Biochemist: The target is DNA-directed RNA polymerase subunit Rpo6 from Thermoprotei.

Target sequence: MSTSETEKLYYSKLTRFEVARVVGARALQLAYGAPPLFDISSFPIKDPVAIAIAELIRGLLPMSIKRRGIDGSTELVPVNKLITDDIKRYLESILDSWSQSRRL

Starting minibinder: ESFFSSMSKSEVLLAIALFLLFFAFGEDEDESLTELFARPSSKFSSKALKKLVKKFVKKMKKKPGKDEYDEEKLAALEELEEILEAADEEE

Predicted structure:
């Protein structure tokens, strides 16, 4: 179809919606007993959403997202291939804000 | 149990819902969401938050001009509703 649609489907970074859904899914796994993928003993915020964000920033999540292929087929793309420095910095700023005074 | 035993599963689900609202829809879409996250403490009950989410979902589904990003928005809104339903069942 259009080149614009193809470029969106193969875009090289996570969308904000994909980030939110990956973090939410991982936080739920943690809430149901999955062990954290790094040592959280000195991590300043010990809730599952914050830990999931940290795991994503550190490239530890063995998770994939579904993206639509050119012909409408589903493609699984590892999230660690799509995480970029700008997304990491934004997520770090959220964690900083939470650790200073605010909680979700 | 989990490492997060000080938080109930309902509280975790609510925290996930708030993150989804803030990260996907925060300052871009609705001033009431900005107010929700500007408060020093998140004192909204799960009922109040569920009401806000339902109003937001209705508003977003009525927006014209559907494209690829609108499909992602609708999927995130559906997940948000499912999360809130699960939080009600876990309490």
């Amino acid at each position: 179809m259009s080149t614009s649609e193809t470029e969106k489907l193969y875009y090289s970074k996570l969308t904000r919606f994909e980030v939110a859904r990956v973090v939410g899914a991982r936080a739920l796994q943690l809430a149901y007993g999955a062990p954290p993928l790094f040592d959280i003993s000195s991590f300043p915020i010990k809730d599952p959403v914050a830990i999931a964000i940290a795991e994503l920033i550190r490239g530890l999540l063995p998770m994939s997202i579904k993206r639509r292929g050119i012909d409408g087929s589903t493609e699984l793309v590892p999230v660690n291939k799509l995480i970029t420095d700008d997304i990491k910095r934004y997520l770090e700023s959220i964690l900083d804000s939470w650790s200073q005074s605010r909680r979700l | 149990e989990s490492f997060f035993s000080s938080m109930s599963k309902s509280e975790v689900l609510l925290a996930i819902a708030l993150f989804l609202l803030f990260f996907a829809f925060g300052e871009d879409e609705d001033e009431s969401l900005t107010e929700l996250f500007a408060r020093p403490s998140s004192k909204f009950s799960s009922k109040a938050l569920k009401k806000l989410v339902k109003k937001f979902v209705k508003k977003m589904k009525k927006k014209p001009g559907k494209d690829e990003y609108d499909e992602e928005k609708l999927a995130a809104l559906e997940e948000l509703e499912e999360i809130l339903e699960a939080a009600d069942e876990e309490e």

Structural biologist: However plausible they seem, the structures and binding effects here are predicted, not measured.

Biochemist: What do the binder mutations S2→Q and F23→W do in the first round?

Structural biologist: Loop residue S2 grazes the target, while F23 in helix 1 rests against target R16, V19, A20, Y90, L91 and I94. The pair is computed to be strongly unfavorable, so the start remains the running best. No reliable pose emerges; tryptophan may be too bulky here.

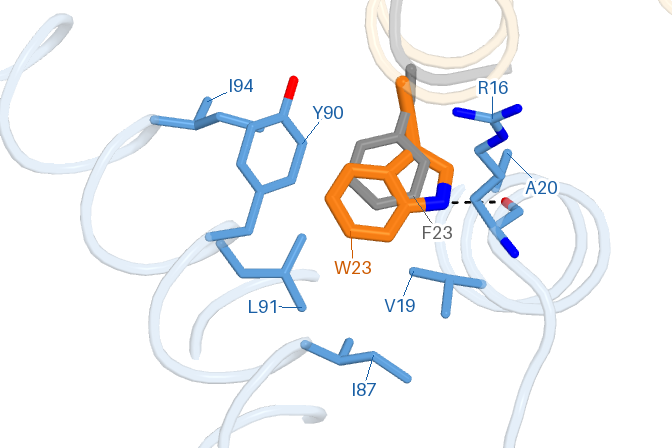
F23→W, with the old side chain gray, the new one orange, and target residues including R16, Y90 and I94 blue. Here and below, any dashes link polar atoms that lie close in one sampled model; a bond that most other predictions lack is treated as absent in the text.

Biochemist: And F23→V with A76→T?

Structural biologist: F23 occupies that same patch, and A76 in helix 4 skims target F17. This is computed to be favorable and becomes the running best. V23 keeps target R16, A20 and Y90, while T76 makes only glancing contact. A smaller residue may fit better at 23, though neither mutation is tested alone.

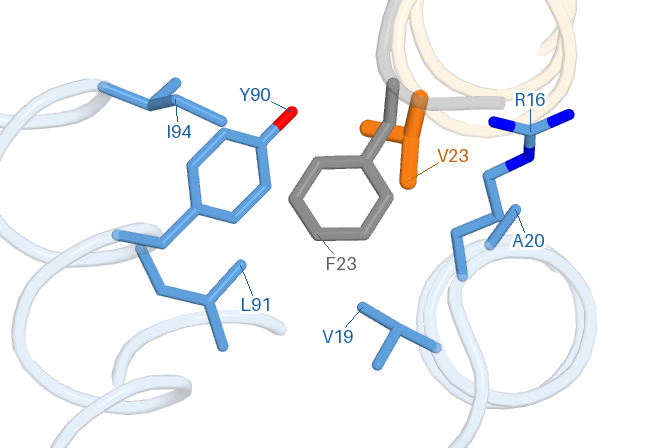
F23→V beside target R16, A20 and Y90.

Biochemist: What about V12→A and A86→I?

Structural biologist: V12 in helix 1 meets target A31 and P48; A86 in helix 4 has no steady partner. The computed effect is neutral, so neither is kept. A12 loosens its contacts, possibly offset by binder A75 and T76 settling against target R21.

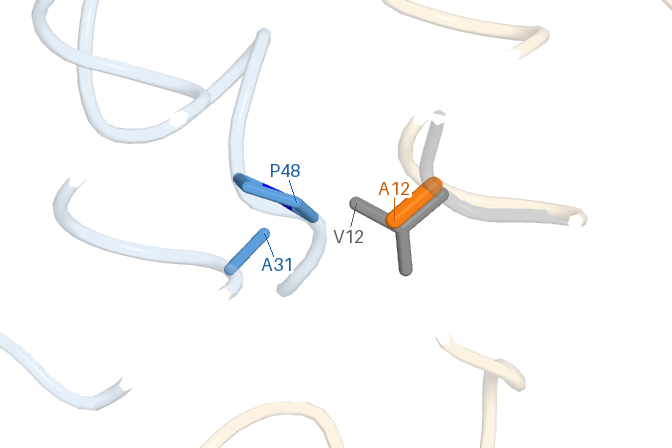
V12→A near target A31 and P48.

Biochemist: How do M7→F and I16→K fare?

Structural biologist: Loop residue M7 brushes target D47 and P48, and I16 in helix 1 covers target G24, A27 and L28. The result is computed to be very unfavorable, with no dependable pose. Burying lysine's charge against that nonpolar surface is a likely cost.

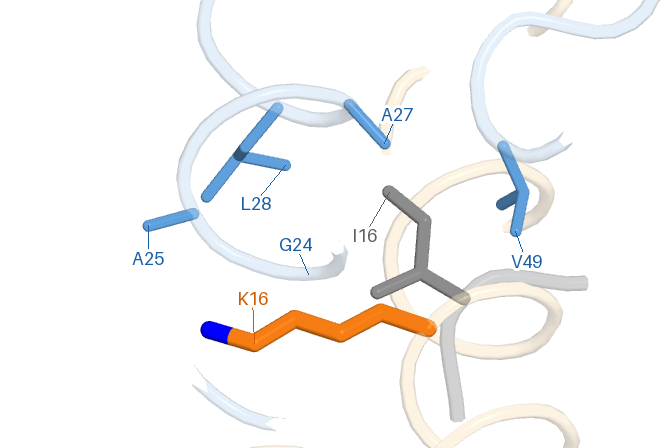
I16→K facing target G24, A27 and L28.

Biochemist: And F3→Y with E72→F?

Structural biologist: F3, in a loop, touches target P36 and I40. E72 in helix 4 lies on target F17, near the like-charged E18. Together the mutations are computed to be highly unfavorable. Without a trustworthy pose, contacts cannot explain why.

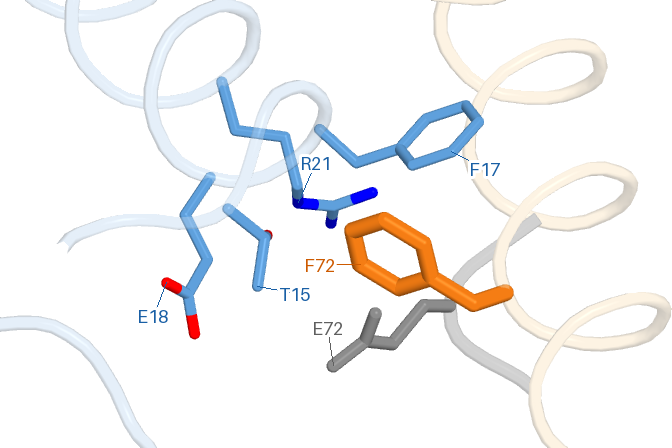
E72→F near target F17, E18 and R21.

Biochemist: What happens with K9→G, F19→L, I83→L and E90→Q?

Structural biologist: In helix 1, K9 meets target Y32, and F19 meets target A20, V23, V49 and I53. I83 and E90 in helix 4 make little or no contact. The set is computed to be strongly unfavorable, and its placement is uncertain. Glycine could weaken the helix, and leucine could underfill the ring's site.

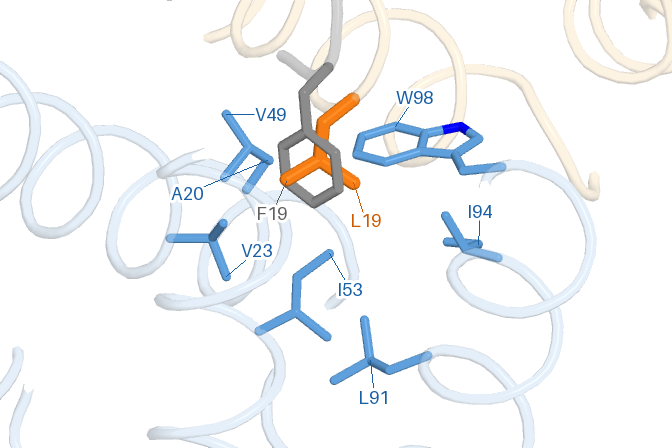
F19→L among target A20, V23, V49 and I53.

Biochemist: What about E72→Q and E79→N?

Structural biologist: Both sit in helix 4, E72 against target F17 and E79 in a salt bridge with target R21. Neutralizing them is computed to be very unfavorable. No credible complex results, perhaps because target R21 needs an acidic partner.

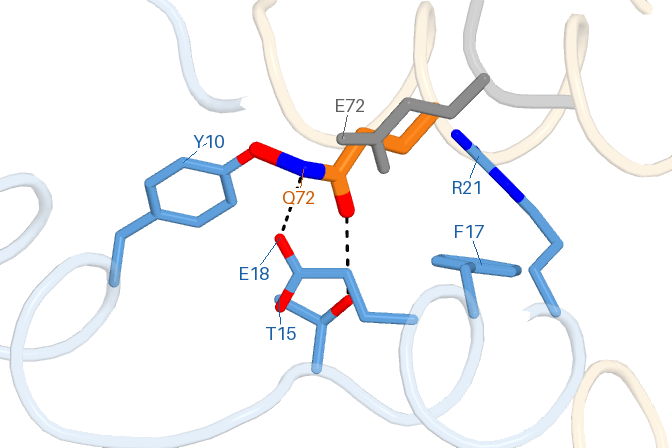
E72→Q beside target F17, E18 and R21.

Biochemist: And F4→M, V23→F, A38→V and E90→M?

Structural biologist: Loop residue F4 nestles among target L30, K46, D47, P48 and I51. V23 touches target R16, A20 and Y90, the backbone of A38 in helix 2 hydrogen-bonds to target S101, and E90 grazes target Y32. This round is computed to be unfavorable. F23 regains its broad contacts, V38 keeps the bond and M90 reaches target Y32, but M4 nearly leaves its site, which may outweigh those gains.

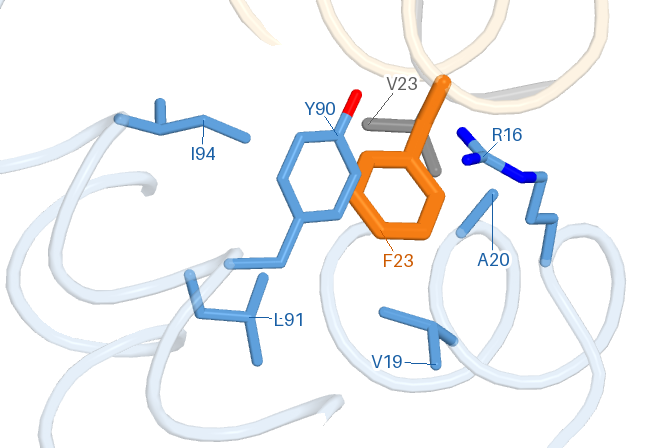
V23→F against target R16, Y90 and I94.

Biochemist: What do I16→V and L20→K do?

Structural biologist: I16 covers target G24, A27 and L28, while L20, a turn along, touches target A20 and R21. They are computed to be favorable, and both carry forward. V16 retains target G24 and L28, and K20 retains target A20. A smaller residue at 16 might seat the helix more comfortably, but the contacts show no clear gain.

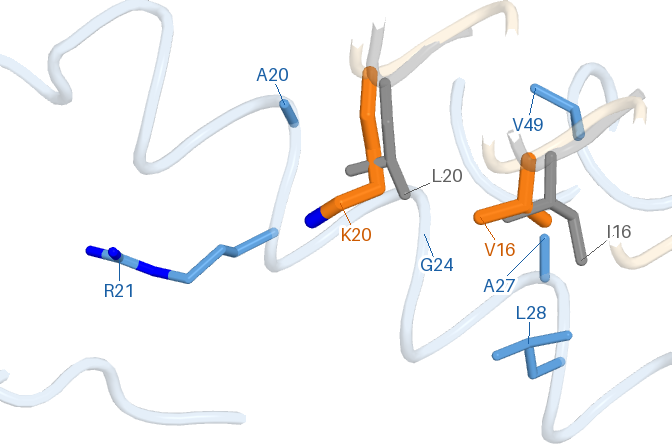
I16→V and L20→K opposite target A20, R21, G24 and L28.

Biochemist: How about S41→K with Y69→D?

Structural biologist: Loop residue S41 has no stable partner; Y69 in helix 4 leans on target R16 and F17. The combination is computed to be favorable and joins the running best. K41 touches target R102 and forms a hydrogen bond with target S101, backbone to backbone. D69 keeps target F17 and gains a salt bridge to R16. Either new anchor could account for the improvement.

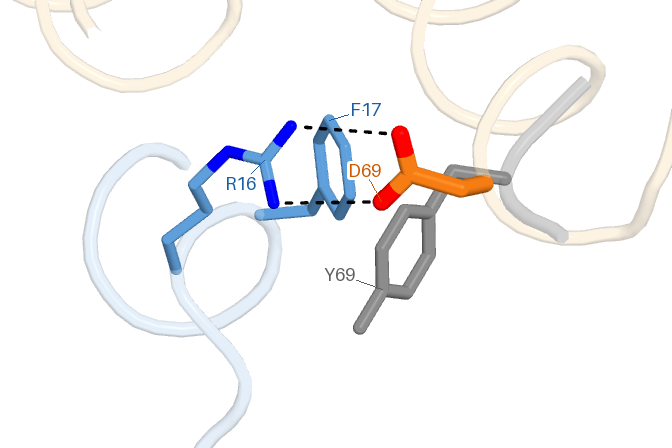
Y69→D beside target R16 and F17.

Biochemist: And A15→M with V16→M?

Structural biologist: A15 in helix 1 touches target W98, and V16 touches target G24 and L28. The methionines are computed to be highly unfavorable. Both keep those partners and M15 adds target V49, but binder L18 loses target W98 and K41 loses its backbone bond. The added bulk may shift the binder.

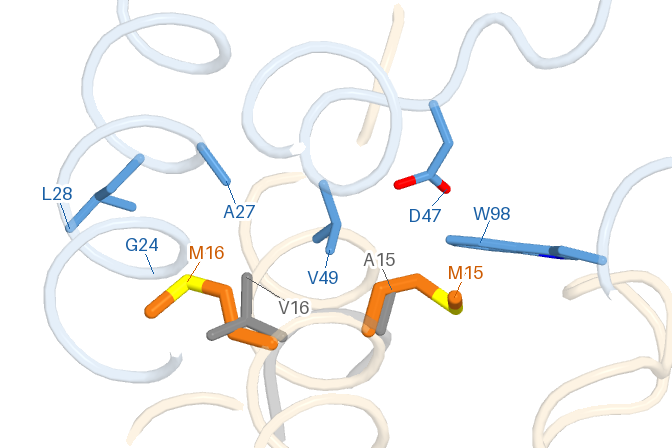
A15→M and V16→M near target G24, L28, V49 and W98.

Biochemist: What comes of V16→D and D69→F?

Structural biologist: V16 sits on that nonpolar patch, and D69 pairs with target R16. The outcome is computed to be strongly unfavorable, without a reliable pose. Burying a carboxylate and removing a salt bridge are both plausible causes.

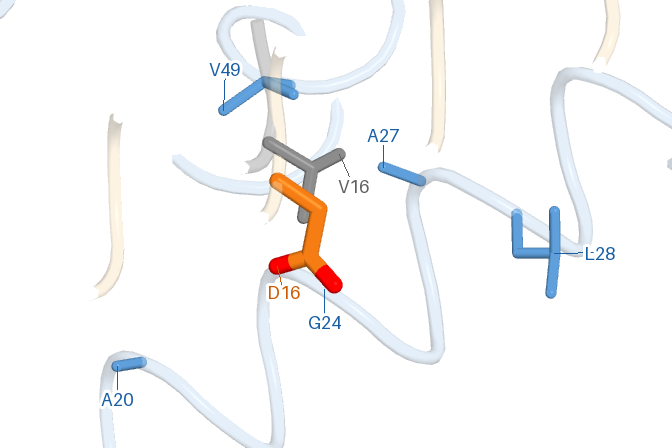
V16→D facing target G24, A27 and L28.

Biochemist: What about E1→N, S2→N, K9→L and L13→Y?

Structural biologist: The first two residues hardly engage the target. In helix 1, K9 meets target Y32 and L13 meets target L28. These mutations are computed to be favorable, and all are kept. The asparagines stay peripheral, L9 lies against target Y32, and Y13 hydrogen-bonds to it while retaining target L28. Offering that tyrosine both a nonpolar neighbor and a hydroxyl partner probably helps.

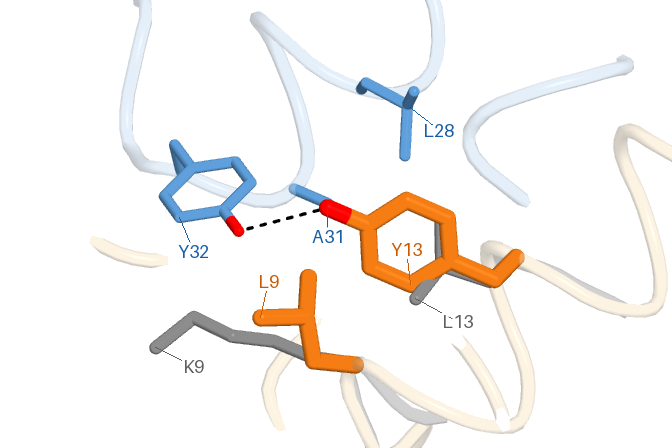
K9→L and L13→Y around target L28, A31 and Y32.

Biochemist: And A15→R with F19→L?

Structural biologist: A15 touches target W98, while F19 now spans target V23, V49, I53, I94 and W98. The change is computed to be unfavorable. R15 gains a salt bridge to target D47, but L19 loses target I53 and W98, suggesting that the charge pair cannot replace the ring's packing.

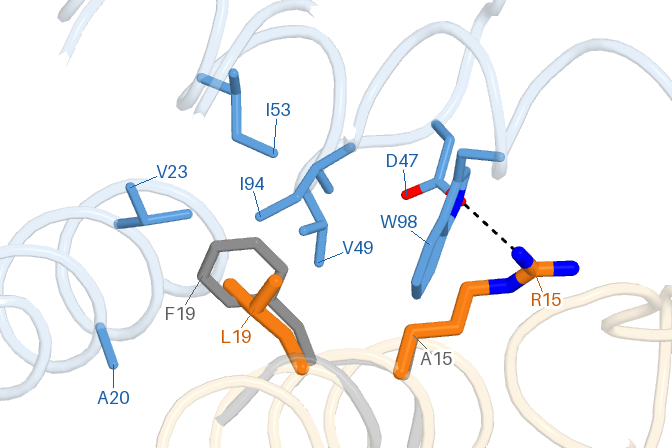
A15→R and F19→L near target D47, I53 and W98.

Biochemist: How do F4→N and G26→K compare?

Structural biologist: F4 fills its site around target L30, P48 and I51; G26 in helix 1 has no lasting contact. They are computed to be about neutral, so the running best stands. N4 disengages, but binder F3 takes over those partners and K26 reaches target Y90, which may compensate.

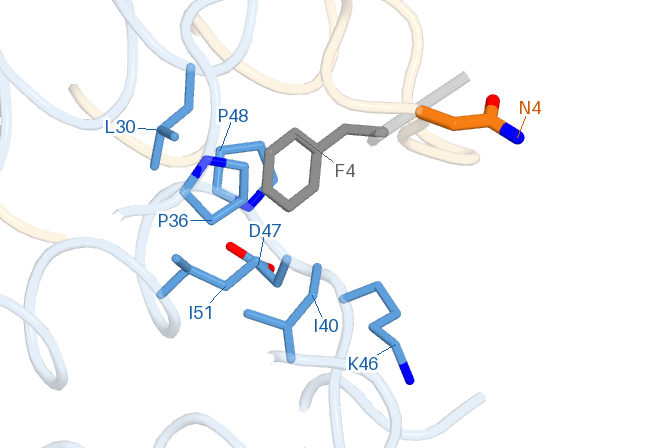
F4→N beside target L30, P48 and I51.

Biochemist: What about Y13→R and A15→L?

Structural biologist: Y13 engages target L28 and Y32, and A15 meets target W98. This pair is computed to be unfavorable. R13 keeps the hydrogen bond but loses target L28; L15 adds target D47, while binder F37 and K41 lose their bonds to target S101. Lost packing or crowding could be responsible.

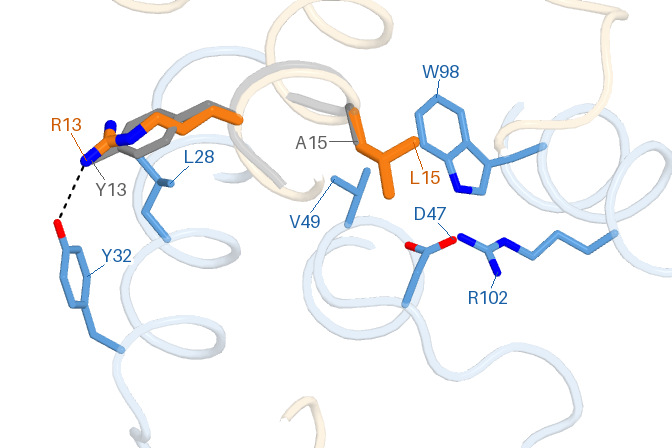
Y13→R and A15→L near target L28, Y32, D47 and W98.

Biochemist: And L9→F, L18→A, K41→H and S42→E?

Structural biologist: L9 touches target Y32, L18 in helix 1 touches target W98, and K41 holds target S101, R102 and L104. Its loop neighbor S42 has no steady partner. The round is computed to be unfavorable. F9 adds target A31, but H41 and E42 only skim the surface, and binder positions 15 and 18 both lose target W98. A looser hold on the target's C-terminal end is the likely cost.

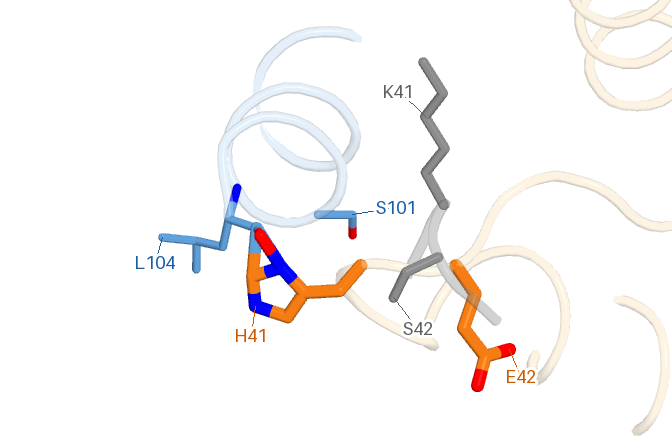
K41→H and S42→E near target S101 and L104, with the old binder laid onto the new pose.

Biochemist: Which design is best overall?

Structural biologist: The one from round thirteen, predicted to be far more favorable than the start, with a confidently modelled interface. It carries E1→N, S2→N, K9→L, L13→Y, I16→V, L20→K, F23→V, S41→K, Y69→D and A76→T.

Final sequence: NNFFSSMSLSEVYLAVALFKLFVAFGEDEDESLTELFARPKSKFSSKALKKLVKKFVKKMKKKPGKDEDDEEKLATLEELEEILEAADEEE

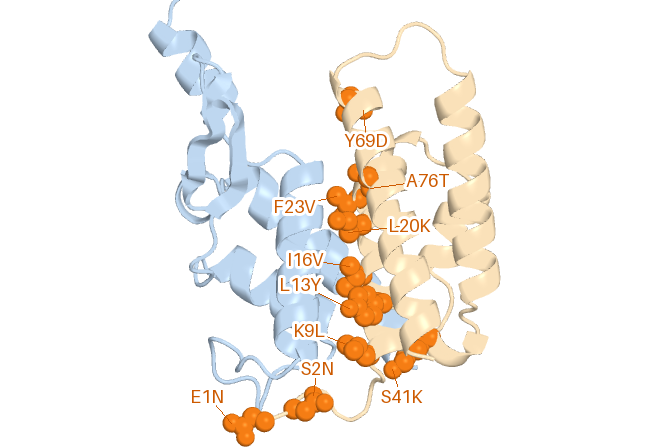
The final complex, with the target pale blue, the binder pale orange and side chains that differ from the start as orange spheres.

Biochemist: What does this target want from a binder?

Structural biologist: Mutations come in groups, so individual preferences are inferences. The predictions favor a largely nonpolar face on helix 1, with compact residues at 15, 16 and 23, phenylalanine at 19, and leucine at 18 against target W98. Leucine at 9 and tyrosine at 13 suit target Y32, and an aromatic ring from position 4, or possibly 3, covers the site around target P48.

Around that core, they favor aspartate at 69 for target R16, glutamates at 72 and 79 for target R21, and lysine at 41 with its backbone bonded to target S101. They disfavor charge at 16, extra bulk at 15, 16 or 23, a smaller residue at 19, and removing those acids from helix 4.